# Changing an antibody Fv against a DUF1659 protein

The target is a DUF1659 domain-containing protein from Phascolarctobacterium.

Target sequence: MTINQQLIKRSLVINVEDGVNADGSTRTKSRTYSEIKEDSQVDKLFEAGNALAGLMANNMVNIMLNDRSELVEE

Starting Fv, numbered sequentially along each chain: VH: QVQLVQSGAEVKKPGASVKVSCKASGYTFTDYDIHWVRQAPGQGLEWMGIILTSSGATKYAPRLQDRVTMTRDTSTSTVYMELSSLRSEDTAVYYCAREDEDSGVMLYWGQGTTVTVSS VL: DVVMTQSPLSLPVTLGQPASISCKSSQSLLLGDVIHLLNWFQQRPGQSPRRLIYEVSSRDSGVPDRFSGSGSGTDFTLKISRVEAEDVGVYYCMQNIQIPFTFGQGTRLEIK

All structures and binding outcomes here are computed, not measured.

## Heavy-chain E to S at position 101 and D to T at position 102

In silico, this design's affinity is on par with the start, which remains the current lead. In CDR-H3, heavy-chain residue 101 hydrogen-bonds to target T32 backbone to backbone, which serine does as readily as glutamate. Residue 102 only grazes the target in either form, so neither negative charge seems essential.

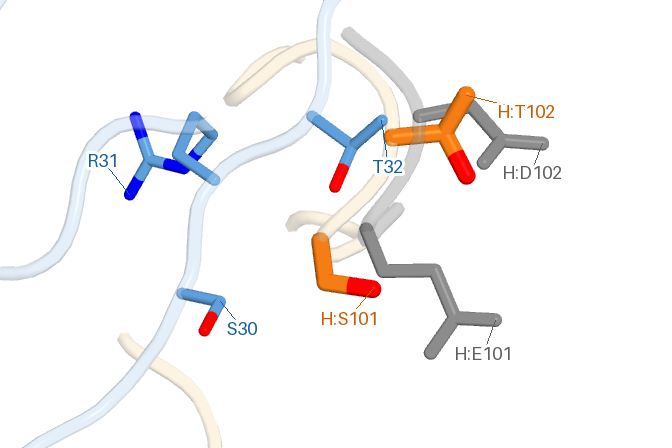
Heavy-chain E to S at position 101 and D to T at position 102, with old side chains gray, new ones orange, and target S30, R31 and T32 blue. Only one of the repeated predictions is pictured each time, with dashes for its possible hydrogen bonds; the description keeps to bonds found in a majority of the models.

## Light-chain I to D at position 35

Aspartate here gives a worse predicted binder and is dropped. The CDR-L1 isoleucine rests against target Y33 and I36. The new design cannot be placed reliably, but burying a charge against those largely nonpolar side chains is a likely cost.

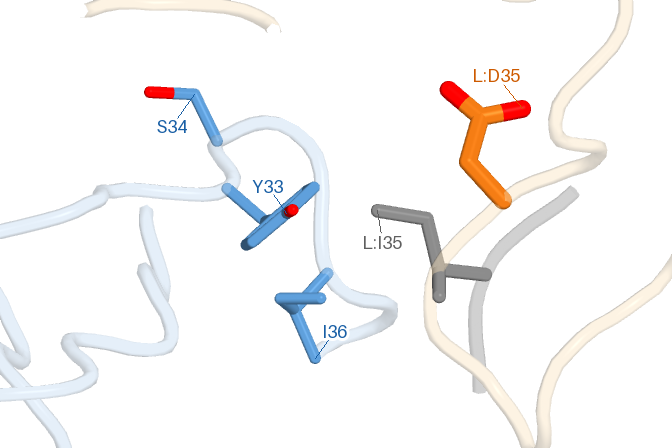
Light-chain I to D at position 35, with target Y33, S34 and I36.

## Heavy-chain S to N at position 103 and light-chain Q to M at position 98

With these changes, binding is predicted to be favoured, and the design becomes the current lead. Heavy-chain S103 only skims the target strand from R31 to Y33, whereas the longer asparagine settles against Y33. Nearby, heavy-chain E99 gains a salt bridge to target K29, and heavy-chain D102 a backbone hydrogen bond to target T32, although heavy-chain D33 approaches the like charge of target D18.

Light-chain residue 98 just brushes target L55 before and after. The contacts point toward the heavy-chain change, but neither is tested alone.

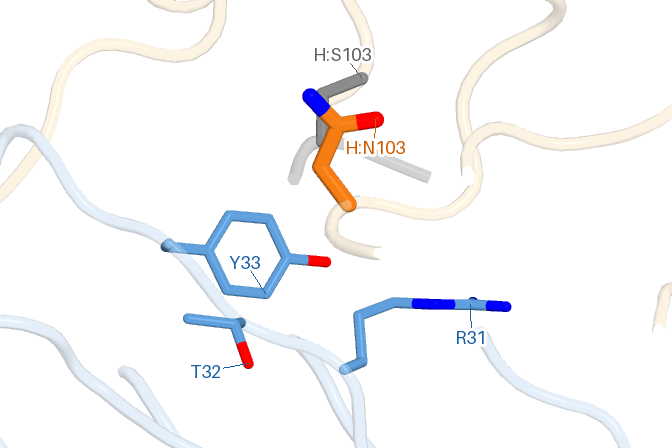
Heavy-chain S to N at position 103, with target R31, T32 and Y33.

## Heavy-chain N to V at position 103

Once valine goes in, the modelled interaction is undermined, so asparagine stays. Both residues lie against target Y33, and the contacts do not explain the decline. Valine's branching close to the backbone may suit this loop less well.

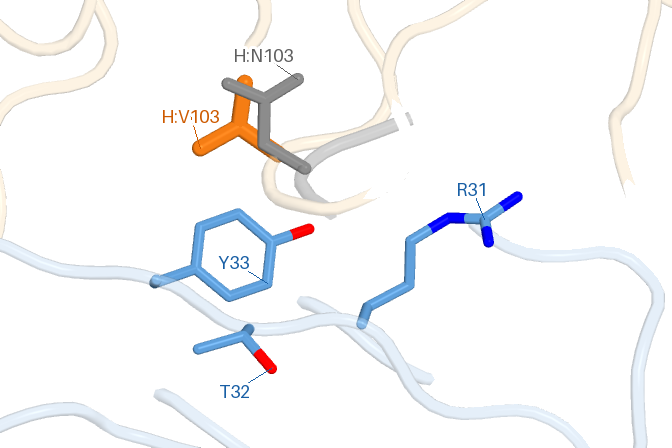
Heavy-chain N to V at position 103, with target R31, T32 and Y33.

## Heavy-chain K to S at position 59 and light-chain L to Y at position 37

Computed affinity falls far below that of the current lead, and both changes are discarded. Heavy-chain K59, in CDR-H2, stretches along target L55, M56 and A57 and hydrogen-bonds to the backbone of G54 and M56. Light-chain L37 meets target Y33.

No trustworthy structure emerges for this design. Serine lacks lysine's reach and tyrosine may crowd the target's ring, so either or both could be responsible.

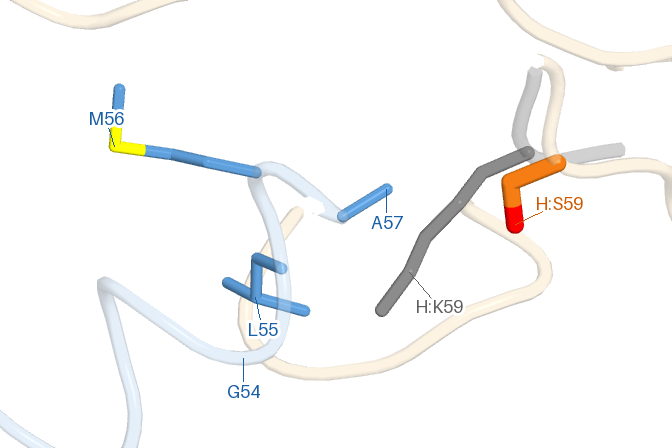
Heavy-chain K to S at position 59, with target G54, L55, M56 and A57.

## Heavy-chain G to D at position 104

This change makes no real difference to predicted binding, and the current lead stands. Glycine has only a glancing contact with target R31, while aspartate reaches target M56, as heavy-chain I50 now does too. Meanwhile, heavy-chain K59 loses its hold on target G54 and L55. The gains and losses may cancel.

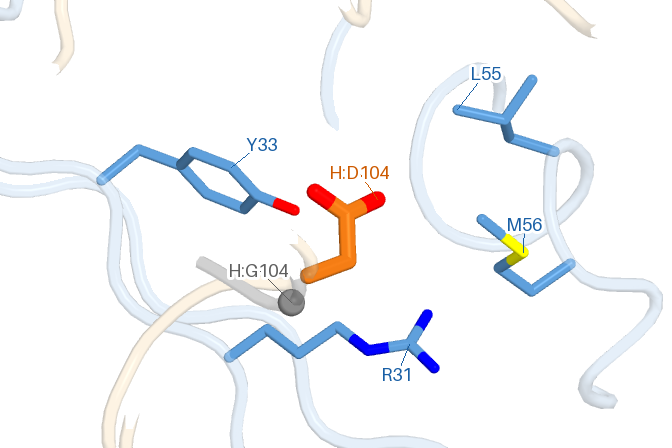
Heavy-chain G to D at position 104, with target R31, Y33, L55 and M56.

## Light-chain G to S at position 32

With serine here, the interaction is expected to be favoured, and the change joins the current lead. The CDR-L1 glycine scarcely reaches K44 and A48 on the target's helix. Serine fits against target E47 and A48 and hydrogen-bonds to E47, while light-chain I35 adds contact with target E35. The benefit could come from filling space, from the hydrogen bond, or from a less flexible loop.

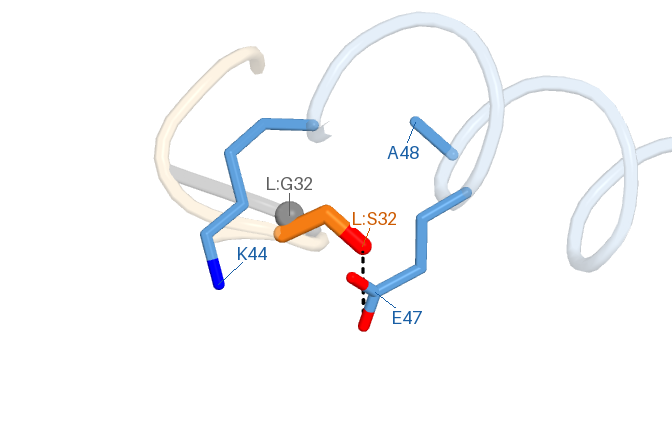
Light-chain G to S at position 32, with target K44, E47 and A48.

## Light-chain S to W at position 58

Once tryptophan is introduced, the predicted interaction is severely weakened, so serine stays. Both residues hydrogen-bond from CDR-L2 to target E35, and tryptophan also leans on it. However, light-chain E55 loses its contact with target Y33. The bulky ring may disturb its neighbours, though the contacts hardly account for so large a drop.

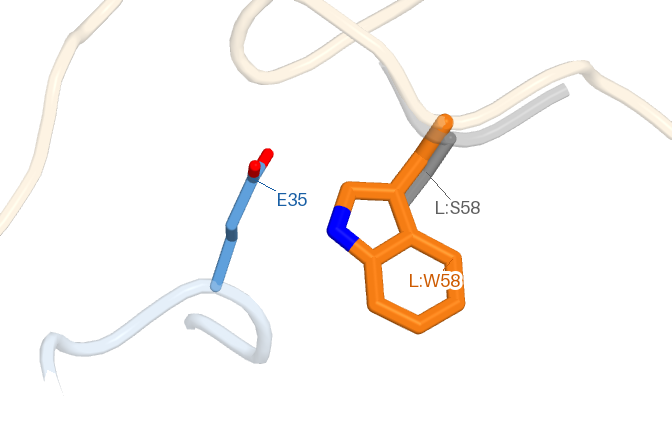
Light-chain S to W at position 58, with target E35.

## Heavy-chain K to L at position 59

In silico, affinity is about level with the current lead, which is kept. Leucine gives up lysine's hydrogen bonds to the backbone of target G54 and M56, retaining only a faint contact with L55. Those interactions apparently matter less than the structure suggests. This casts suspicion on light-chain Y37 in the earlier paired design, although serine need not behave like leucine at heavy-chain position 59.

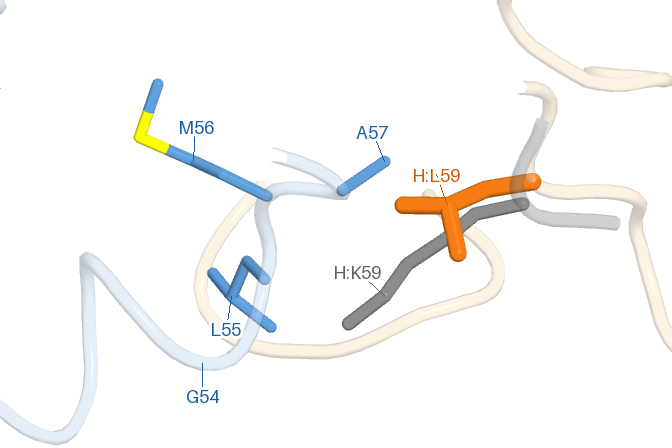
Heavy-chain K to L at position 59, with target G54, L55, M56 and A57.

## Light-chain I to V at position 35

Valine brings no appreciable shift in modelled binding and is not carried forward. One carbon smaller than isoleucine, it keeps contact with target I36 but lets go of Y33 and E35. Taken with the aspartate result, this suggests that nonpolar character matters more here than exact size.

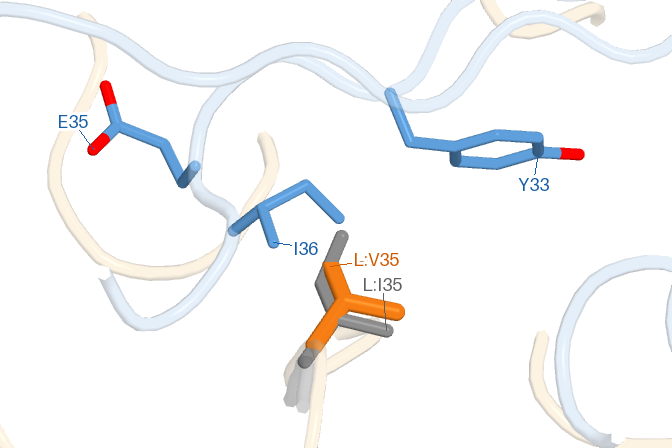
Light-chain I to V at position 35, with target Y33, E35 and I36.

## Light-chain S to L at position 32

With leucine here, binding is predicted to be essentially unaffected, and the current lead keeps serine. Leucine still sits against target E47 and A48 but cannot make the side-chain hydrogen bond. Serine's advantage over glycine therefore probably lies in occupying the space or steadying the loop, though leucine's larger surface might be offsetting the lost bond.

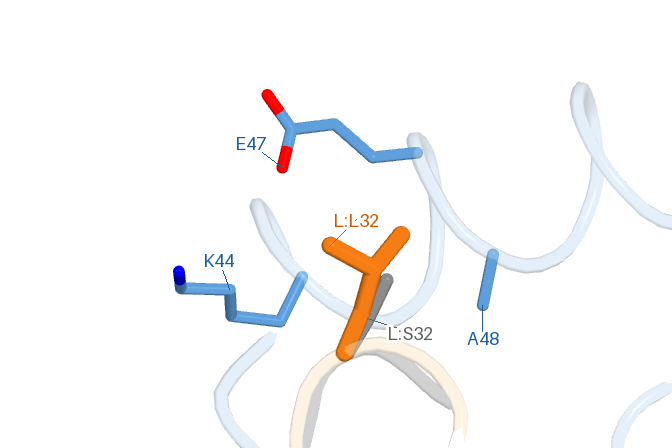
Light-chain S to L at position 32, with target K44, E47 and A48.

## Light-chain V to H at position 34 and E to I at position 55

Once both changes are made, the computed interaction is badly undermined, and neither is kept. Light-chain V34 nestles among target S40, K44 and L45 and shares a backbone hydrogen bond with K37. Light-chain E55 lies against target Y33 and E35 and hydrogen-bonds to the backbone of S34 and E35.

The new complex is too uncertain to interpret. Histidine may fit poorly in valine's niche, and isoleucine's side chain cannot hydrogen-bond, but the two effects cannot be separated.

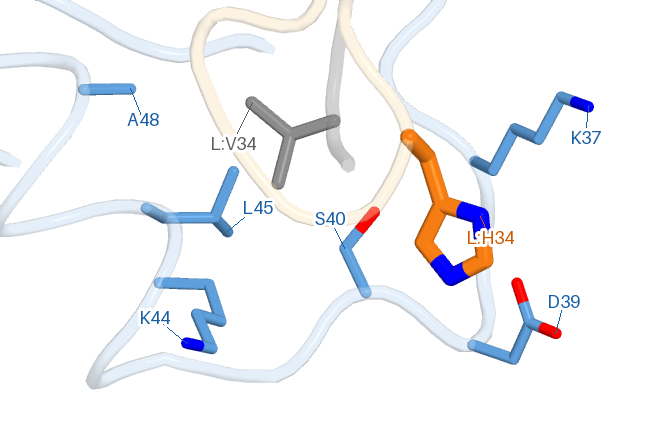
Light-chain V to H at position 34, with target K37, S40, K44 and L45.

## Light-chain I to L at position 99

In silico, affinity improves, making this design the current lead. Both isomers contact L55 on the target's helix from CDR-L3, so the contacts offer no clear explanation. Leucine branches farther from the backbone and may fit this hydrophobic spot more comfortably.

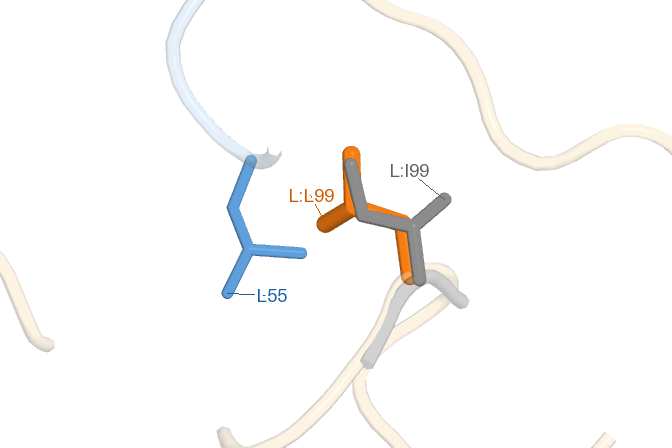
Light-chain I to L at position 99, with target L55.

## Light-chain H to D at position 36

Aspartate here gives a better predicted binder, which takes over as the current lead. Histidine has no consistent partner on the target, whereas aspartate forms a salt bridge with target K37, the likely source of the gain. Placement seems decisive: the same charge one position earlier, in place of a nonpolar contact, lowers predicted affinity.

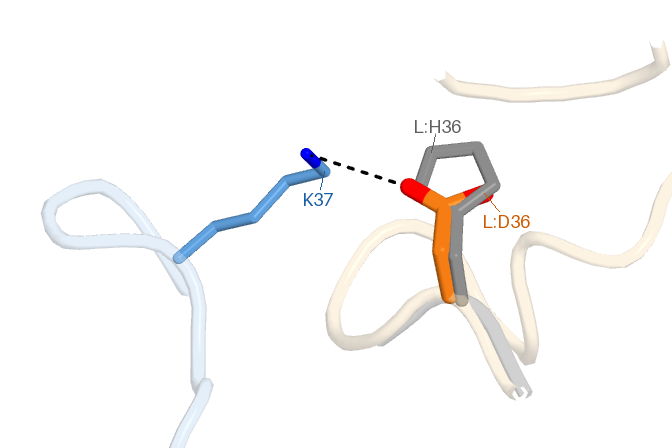
Light-chain H to D at position 36, with target K37.

## Heavy-chain G to S at position 104

In this design, the interaction is expected to be largely unaffected, so glycine stays. Glycine grazes target R31, and serine adds only a light touch on M56. Elsewhere, heavy-chain D33 gains a salt bridge to target R31, while light-chain S58 eases away from target E35. As with aspartate, adding a side chain here brings no evident benefit.

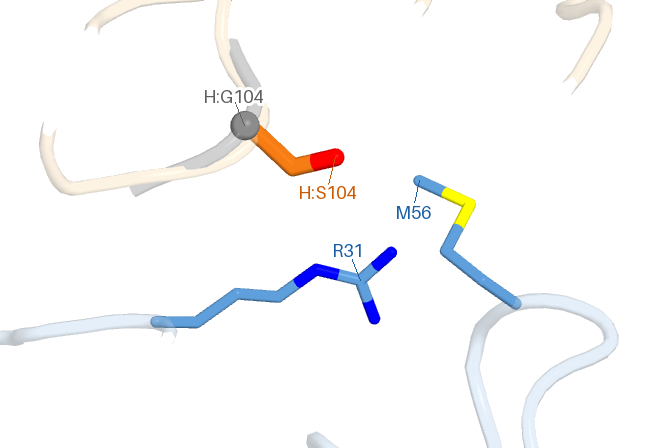
Heavy-chain G to S at position 104, with target R31 and M56.

## The resulting design

The best design overall carries heavy-chain S to N at position 103, plus light-chain G to S at position 32, H to D at position 36, Q to M at position 98 and I to L at position 99. It is predicted to bind far better than the start, and its interface is modelled with confidence.

Final sequence: VH: QVQLVQSGAEVKKPGASVKVSCKASGYTFTDYDIHWVRQAPGQGLEWMGIILTSSGATKYAPRLQDRVTMTRDTSTSTVYMELSSLRSEDTAVYYCAREDEDNGVMLYWGQGTTVTVSS VL: DVVMTQSPLSLPVTLGQPASISCKSSQSLLLSDVIDLLNWFQQRPGQSPRRLIYEVSSRDSGVPDRFSGSGSGTDFTLKISRVEAEDVGVYYCMQNIMLPFTFGQGTRLEIK

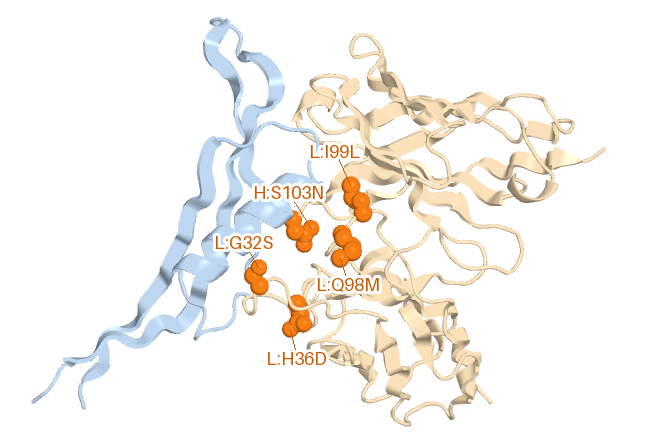
The final complex, with the target pale blue, the binder pale orange, and side chains that differ from the start as orange spheres.

## What this target wants from a binder

Along the target's helix, the predictions favour nonpolar light-chain residues: L31, V34 and, against target L55, leucine over isoleucine at position 99. At light-chain position 32, serine outdoes glycine and leucine does about as well as serine.

From target Y33 to K37, they favour isoleucine or valine at light-chain position 35, aspartate at light-chain position 36, and asparagine over valine at heavy-chain position 103, with light-chain L37, E55 and S58 left in place. Acidic heavy-chain D31, D33 and E99 meet the target's basic R27, K29 and R31, though no design tests them. Heavy-chain positions 59, 101, 102 and 104 tolerate some variation.

The predictions argue against aspartate at light-chain position 35 and tryptophan at light-chain position 58. They also disfavour two combinations whose parts are untested alone: light-chain H34 with I55, and heavy-chain S59 with light-chain Y37.